Designing a minibinder against a proteasome beta subunit

How do you grip a helical surface where greasy side chains lie right beside charged ones? Covering the former sheds water favorably, but burying the latter costs energy unless they find partners. That is the problem posed by our target, proteasome subunit beta from the Cyanobacteriota/Melainabacteria group. Every structure and binding effect described here is predicted by computation, not measured.

Here is the target: MTILVAVKKNGRIWMGADRITTFGSEYTTDLVNASKIIKLKHAYLATSGYTLLDNIIEHLYEHNHKMMESEFKNRAQVFQFFLEMFTEMKKTYTLVDTGKETYAGIYNVFLLVTPKSIYGVSNNLSVHEYDRYAAKGAGSDYSQGTLYALYDLIDDGHELARVALEAACHFSIYCKEPIDILEVKASDFGQREPGGYKSVGSNLSTIPSRTGMAKFSLVEKEKLKSKLQSAKDDSGSNGAKHTTKAKTSATKKSTKKPSGSSKKR

And here is the starting binder, 72 residues forming three helices: SMSMEELAPPVAAAAAAAFKSINPSMSVDQLIQKFDDHIAKLKAENAKEPSEELKGKISFTELVKEKLKDLR

A model of the two together, with the target as the first chain:
Amino acid sequence: MTILVAVKKNGRIWMGADRITTFGSEYTTDLVNASKIIKLKHAYLATSGYTLLDNIIEHLYEHNHKMMESEFKNRAQVFQFFLEMFTEMKKTYTLVDTGKETYAGIYNVFLLVTPKSIYGVSNNLSVHEYDRYAAKGAGSDYSQGTLYALYDLIDDGHELARVALEAACHFSIYCKEPIDILEVKASDFGQREPGGYKSVGSNLSTIPSRTGMAKFSLVEKEKLKSKLQSAKDDSGSNGAKHTTKAKTSATKKSTKKPSGSSKKR
Amino acid sequence: SMSMEELAPPVAAAAAAAFKSINPSMSVDQLIQKFDDHIAKLKAENAKEPSEELKGKISFTELVKEKLKDLR
């Protein structure tokens, strides 16, 4: 479970993420190279979903140099990159769900961020370009709502990314500090990386957990968690997760469901 | 999943708390004043050229301001 954020403000772009890795009902923030932000040749990439995707991306970086040369100049080039990754995942890893859905999809979602543009990639590989900001992952509603309210009140894109990430970490049990934030600069790219794939450690500003961050009561956090759990169970379905096949308690197939997904956790 | 009406109050509370936390030297009343000034600007824009997007932004921004009051 994850929170990923990208913010464009005053011609500059910032990208950030938490460091939590979830294993069923447990988590850690103590992995070697725990950063979720991956540096490609011409963009930063982050993903929420199976952590196996980090291994797959690293493998593709070392063994499919042609796809990694993408400059991501537009939505079509971003889509082509992910289509190639999707094809490899289907062929080599059996990670493409072709079950009952109208079209094939994957569990993970992505942010791909260049010095000029913010792209989000959904489970079905649809690509969206964002004008100002995007949030992905389990905490994304908190980050998105925070940016929606505060974007015009804060001039500094680093602070916008920070407040969005911290909002998610305050209220979601699936998001946890420390958080990583970097500015996405053209000067980050265009130099040949020794040995290929590389984490973003040298460009990263890590913000440790703040002792005063838990200004919300534990009761408020538990109440919100319970409310989210209840709504998910009531929607009944496709809710994400490993997840228990949480039984929906819906006796009726309810006819209005907000769409939930059990695989996203 | 929760409807947008069910998500808006806890999301607004998260935004308010995060805004206070990055401004530790500002009082809650100073933060509320920033919201009042911004809401007035948005209302003036909507009065000049009404849109559903502006109305929704005003409504949510007012909810965040209400959650800021809870931090007093």

All replacements are in the binder, and every residue numbered above 100 belongs to the target.

1. We begin with leucine in place of Pro10 and alanine in place of Ile22, both in the first helix. The proline grazes the target's Tyr142 and Phe171, while the isoleucine rests on Val163. Relative to the start, the pair weakens the predicted association. The model cannot place this mutant reliably. Lost nonpolar contact at position 22 is a plausible cause, though either replacement could be responsible.

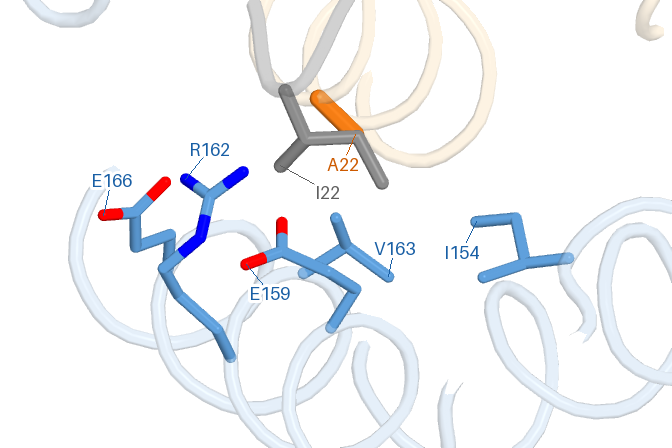
Alanine in place of Ile22, with the old side chain gray, the new one orange, and target residues including Ile154 and Val163 blue. Dashes in these pictures mark polar contacts in a single prediction; a bond that most other predictions lack is treated as absent in the text.

2. Back on the starting design, take histidine in place of Ser1, which has no steady partner, and tyrosine in place of Ala15, which sits against Thr146. The computed verdict for binding is impairment. Tyr15 reaches Leu150 and His1 brushes Asp141, but the binder shifts, and first-helix contacts with Tyr142, Ala167 and Phe171 are lost. The large ring probably levers that helix out of position.

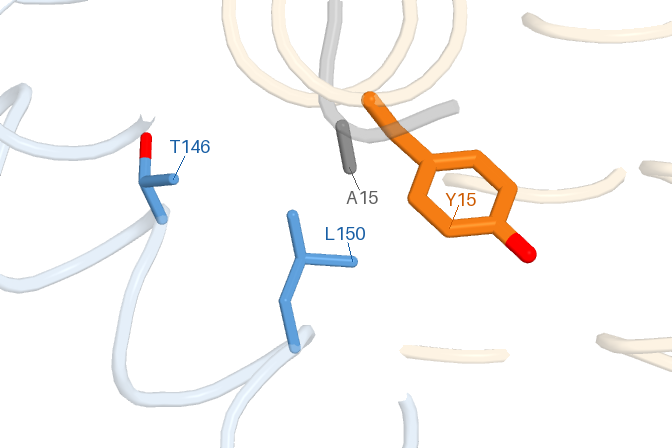
Tyrosine in place of Ala15, with the target's Thr146 and Leu150.

3. Next come threonine in place of Ala14, proline in place of Ala15 and aspartate in place of Phe19. Ala14 lies against Tyr142, Ala167 and Phe171, Ala15 against Thr146, and Phe19 against Leu150 and Ile154. Here predicted binding suffers badly, and no dependable arrangement emerges. Proline interrupts helical hydrogen bonding, threonine is a poor helix former, and aspartate brings charge to a greasy patch, so any of them might contribute.

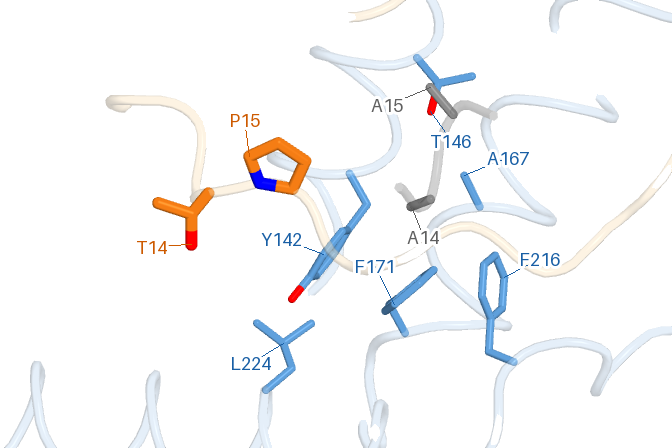
Proline in place of Ala15 and threonine in place of Ala14, with the target's Tyr142, Thr146, Ala167 and Phe171.

4. Now consider arginine in place of Ile22, which touches Val163, and isoleucine in place of Phe35, which covers Leu150 and Leu153 from the second helix. Compared with the start, the modelled association is much weaker. We have no trustworthy complex to inspect, but both replacements plausibly erode nonpolar packing, one by adding charge and the other by removing a broad ring.

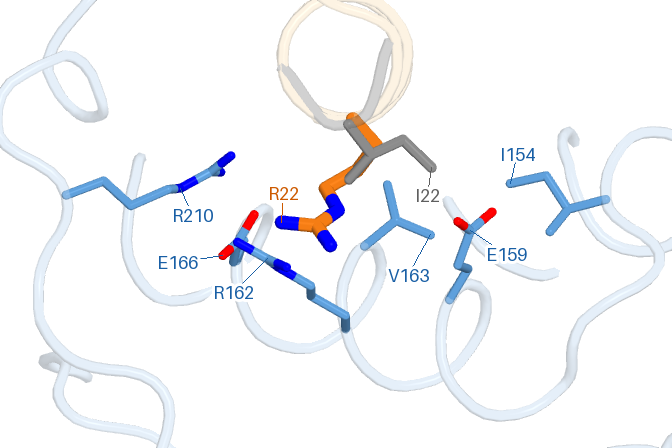
Arginine in place of Ile22, with target residues including Glu159, Arg162 and Val163.

5. This mutant has glutamate in place of Val11, which lies on Tyr142 and Gly145, and tyrosine in place of Glu53, a third-helix residue skimming Tyr148. With these introduced, the prediction is impaired binding. The binder's position becomes uncertain. One suspect is the glutamate, whose carboxylate would have to give up water to sit where valine does.

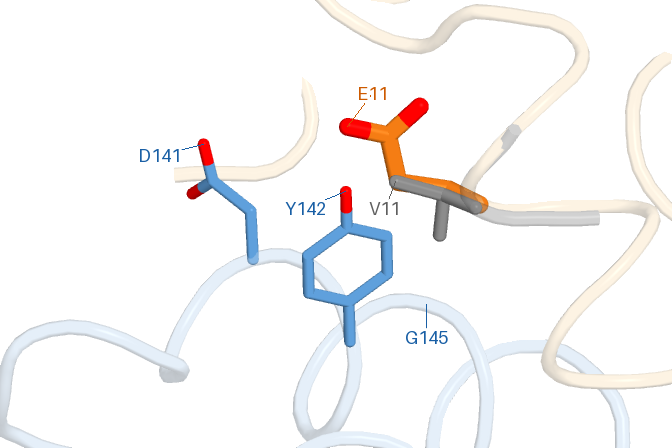
Glutamate in place of Val11, with the target's Asp141, Tyr142 and Gly145.

6. What about methionine in place of His38 and leucine in place of Glu53? The histidine, in the second helix, leans on Asp152 and Leu153, and the glutamate only just reaches Tyr148. Predicted binding suffers, with no clear docking geometry. Both replacements remove polar groups, which may suit the neighborhood of Asp152 poorly.

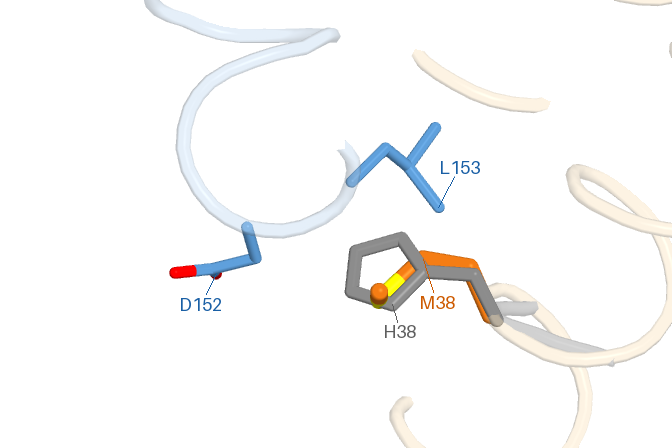
Methionine in place of His38, with the target's Asp152 and Leu153.

7. Here we have isoleucine in place of Ala13, phenylalanine in place of Ala18 and isoleucine in place of Val64. Ala18 nestles against Val163 and Ala167, while Ala13 and Val64 lightly touch Phe171 and Ala149, respectively. Relative to the start, the trio greatly weakens the computed association. No reliable placement results. Crowding at position 18 seems likely, since a ring must fit where a methyl group already meets the target.

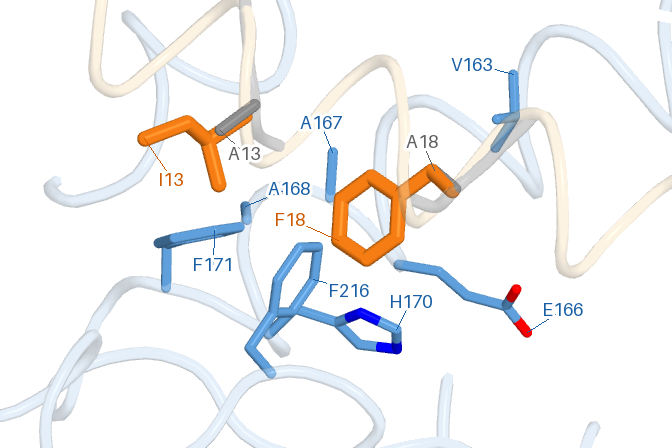
Phenylalanine in place of Ala18 and isoleucine in place of Ala13, with target residues including Val163, Ala167 and Phe171.

8. Now take phenylalanine in place of Met2, valine in place of Leu7 and tryptophan in place of Val64. Met2 has no consistent contact, Leu7 grazes Asp141, and Val64 grazes Ala149. The predicted verdict is severe impairment. There is no credible complex, and those faint original contacts do not explain so large a loss. The start remains the best design so far.

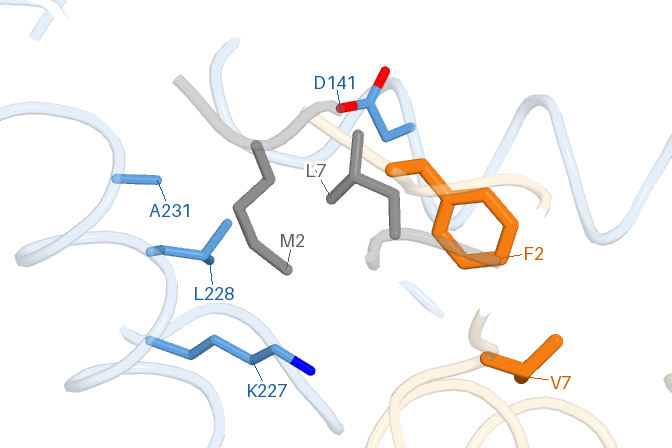
Phenylalanine in place of Met2 and valine in place of Leu7, with the target's Asp141, Lys227, Leu228 and Ala231.

9. The next mutant carries tyrosine in place of Val11, methionine in place of Phe19 and tyrosine in place of Phe60. Val11 touches Tyr142 and Gly145, Phe19 touches Leu150 and Ile154, and Phe60, in the third helix, lies across Gly145, Tyr148 and Ala149. Predicted binding improves, and all three are carried forward. The binder shifts, with Tyr11 hydrogen bonding to Asp141 and Met19 keeping phenylalanine's partners. Tyr60 preserves the ring's packing and adds a hydrogen bond to the backbone of Gly145, which has no side chain to obstruct it. The new bonds may explain the gain, but we cannot credit any one replacement.

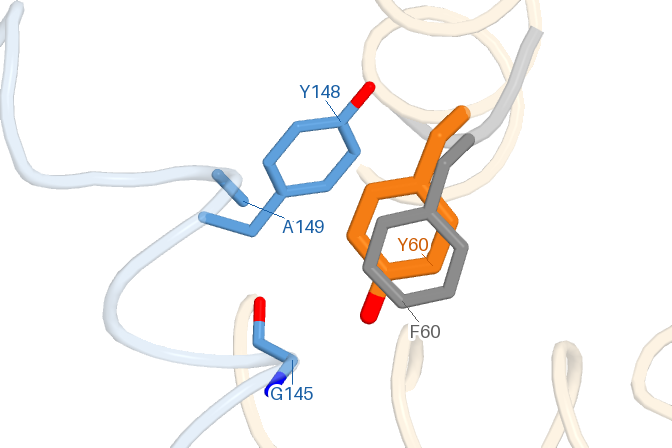
Tyrosine in place of Phe60, with the target's Gly145, Tyr148 and Ala149.

10. On this new background comes serine in place of Met19, the partner of Leu150 and Ile154, with leucine in place of Tyr60, which covers Gly145, Tyr148 and Ala149. Relative to the best design so far, the predicted association weakens sharply. The model finds no convincing fit. Presumably serine is too small and polar for its patch, or leucine cannot substitute for a flat ring and its hydroxyl, or both.

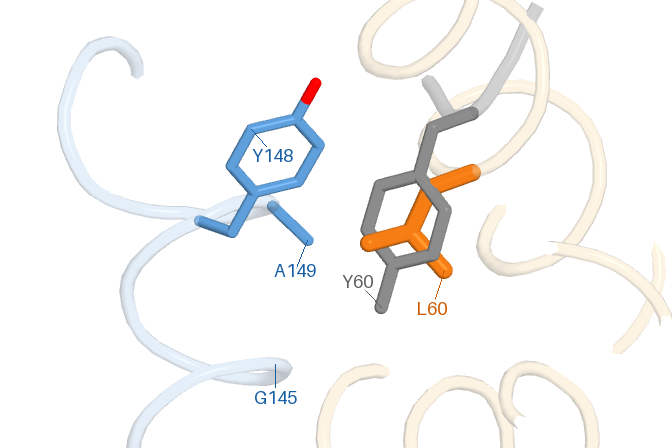
Leucine in place of Tyr60, with the target's Gly145, Tyr148 and Ala149.

11. Next is valine in place of Tyr11, restoring the original residue, with phenylalanine in place of Leu71. The tyrosine bonds to Asp141 and touches Tyr142, while the leucine, near the binder's end, has no regular partner. The computed verdict is a large improvement, and both are kept. The binder shifts again, so that Val11 sits on Gly145 and Thr146, Phe71 meets Ala231, and the backbone of Met2 hydrogen bonds to Asp141. Some contacts elsewhere are lost. Valine may let the helix settle better, though Phe71 could matter as much. Notice that a residue from a favorable combination need not be the best choice at its position.

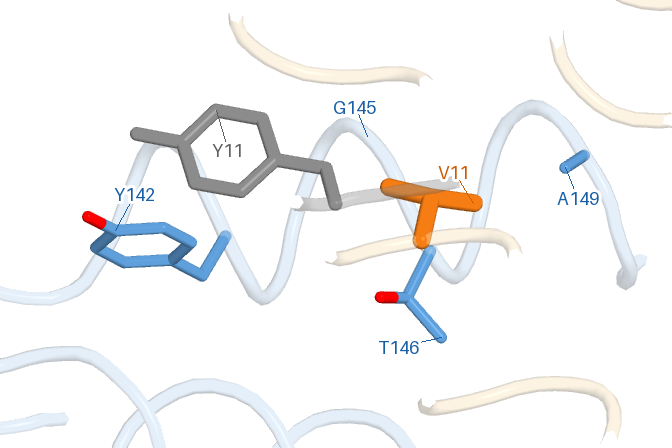
Valine in place of Tyr11, with the target's Tyr142, Gly145, Thr146 and Ala149.

12. Consider tryptophan in place of Ser21, which hydrogen bonds to Arg162, and tryptophan in place of His38, beside Asp152 and Leu153. Modelled binding suffers heavily. Trp38 keeps those neighbors and Trp21 finds Ile154, but the binder docks differently. The bulky rings may be incompatible with the previous fit.

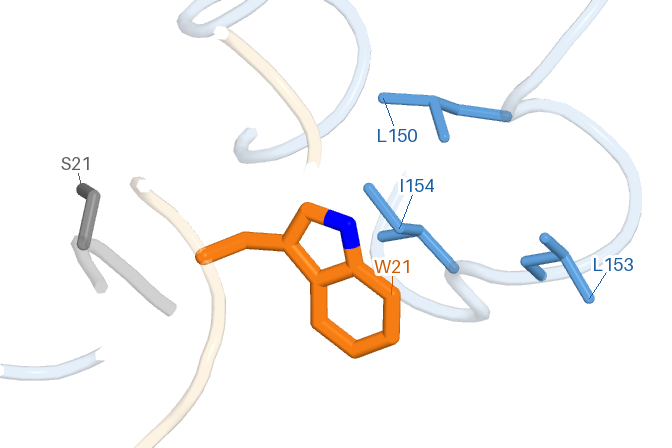
Tryptophan in place of Ser21, with the target's Leu150, Leu153 and Ile154.

13. This mutant has leucine in place of Ala15, glutamine in place of His38 and arginine in place of Glu53. Ala15 now touches Leu150, His38 meets Asp152 and Leu153, and Glu53 skims Tyr148. Against the best design so far, the predicted association is far weaker. Yet Leu15 still touches Leu150, Gln38 hydrogen bonds to Asp152, and Arg53 still skims Tyr148, so the contacts do not explain it. The binder does shift, as it does with tyrosine at position 15, suggesting limited room there.

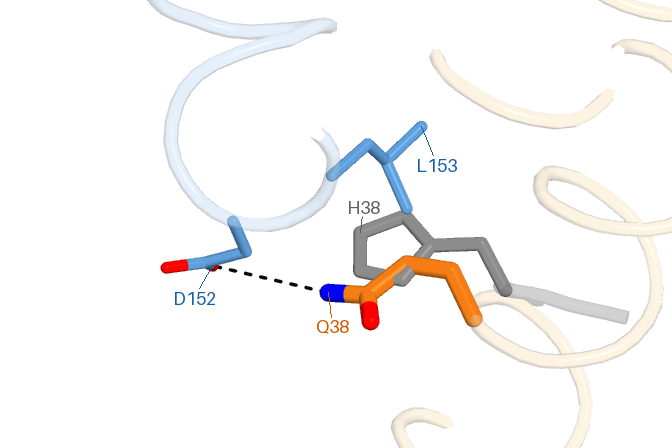
Glutamine in place of His38, with the target's Asp152 and Leu153.

14. Now we have glutamate in place of Ile22 and serine in place of Lys57. Ile22 currently rests on Ile154 and Glu159. Lys57, although near the positive Arg132, forms a salt bridge with Asp152 and engages Tyr148 through packing and a backbone hydrogen bond. The expected result is severely impaired binding, with no well-defined complex. Glutamate would probably repel Glu159, and serine cannot supply the salt bridge.

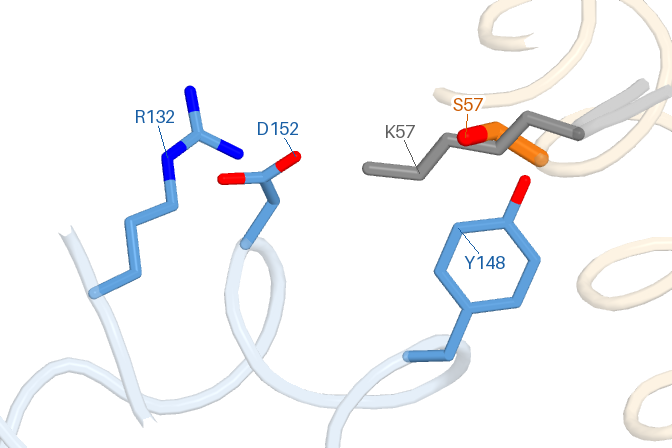
Serine in place of Lys57, with the target's Arg132, Tyr148 and Asp152.

15. Take isoleucine in place of Ala13, which touches Phe171, and arginine in place of Ser21, which bonds to Arg162. Predicted binding improves, and both are carried forward. With a shift of the binder, Ile13 reaches Phe171, Met213, Phe216, Ser217 and Glu220. Arg21 forms salt bridges with Glu159 and Glu166, perhaps offsetting its closeness to Arg162. Added packing and charge pairing could both help. Ile13 also appears in mutant 7, so that loss may reflect its companions or the earlier background.

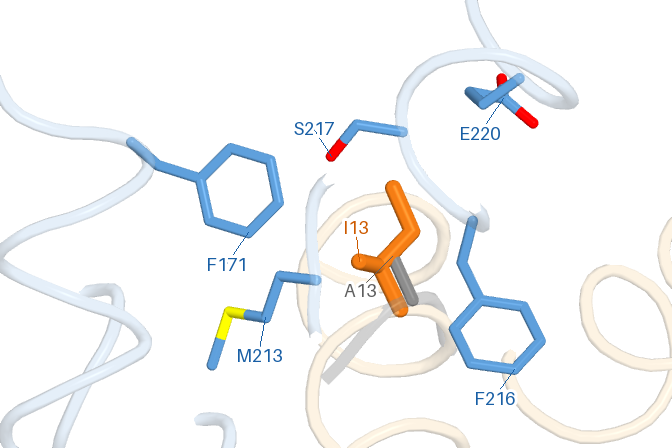
Isoleucine in place of Ala13, with the target's Phe171, Met213, Phe216, Ser217 and Glu220.

16. Next come phenylalanine in place of Ala14, leucine in place of Gly56 and aspartate in place of Lys67. Ala14 now lightly touches Thr146, Val163, Ala167 and Met213, Gly56 brushes Tyr148, and Lys67 has no steady partner. Relative to the best design so far, the computed association weakens greatly. Phe14 gains packing, including on His170 and Phe171, Asp67 pairs with Lys227, and Leu56 still only brushes Tyr148. But Ile13 loses Phe171 and Phe216, and Met2 loses its bond to Asp141. The new ring may be displacing more useful contacts.

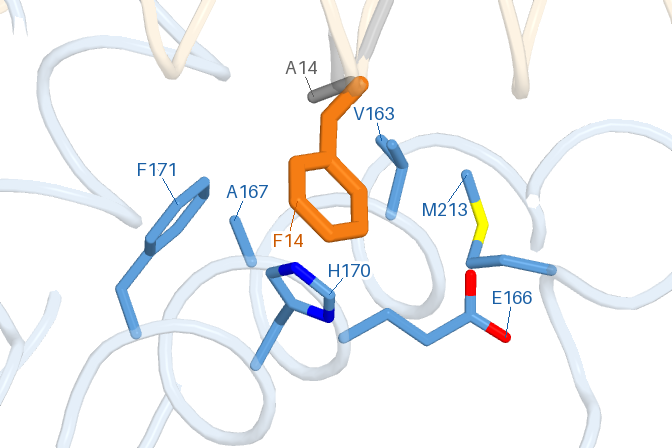
Phenylalanine in place of Ala14, with target residues including Val163, Ala167, His170 and Phe171.

The best design overall is mutant 15, predicted to bind far better than the start, with a confidently modelled interface. It retains Ile13, Met19, Arg21, Tyr60 and Phe71 as its replacements.

Here is its sequence: SMSMEELAPPVAIAAAAAMKRINPSMSVDQLIQKFDDHIAKLKAENAKEPSEELKGKISYTELVKEKLKDFR

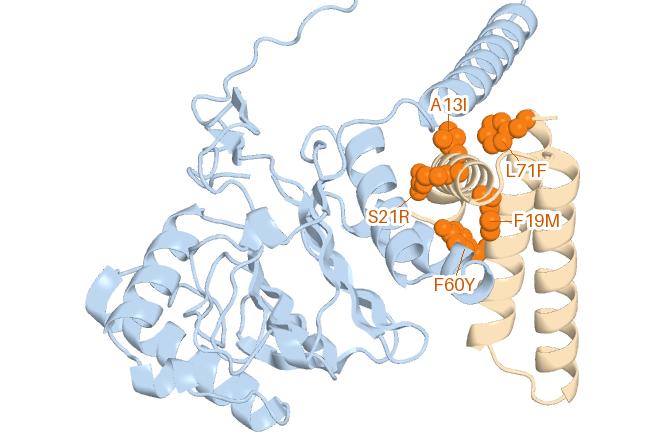
The final complex, with the target pale blue, the binder pale orange, and side chains that differ from the start as orange spheres.

So what does this target want? Since replacements always come in groups here, the lessons for single positions are inferences. Along the first helix, the predictions favor compact valine at 11 and alanines at 14, 15 and 18, with larger nonpolar side chains around them: isoleucine at 13 against Phe171 and Phe216, and methionine at 19 and isoleucine at 22 near Ile154. From the other helices, they favor phenylalanine at 35 over Leu150 and Leu153, tyrosine at 60 bonding to Gly145, and phenylalanine at 71, which ends up against Phe216 and Val219. The target's acids are met by arginine at 21, facing Glu159 and Glu166, and by histidine at 38 and lysine at 57, beside Asp152.

The predictions argue against bulk at those three alanines, proline at 15, charge at 11, 19 or 22, and very small residues at 19 or 22. And judge any new contact by what it does to the rest of the interface.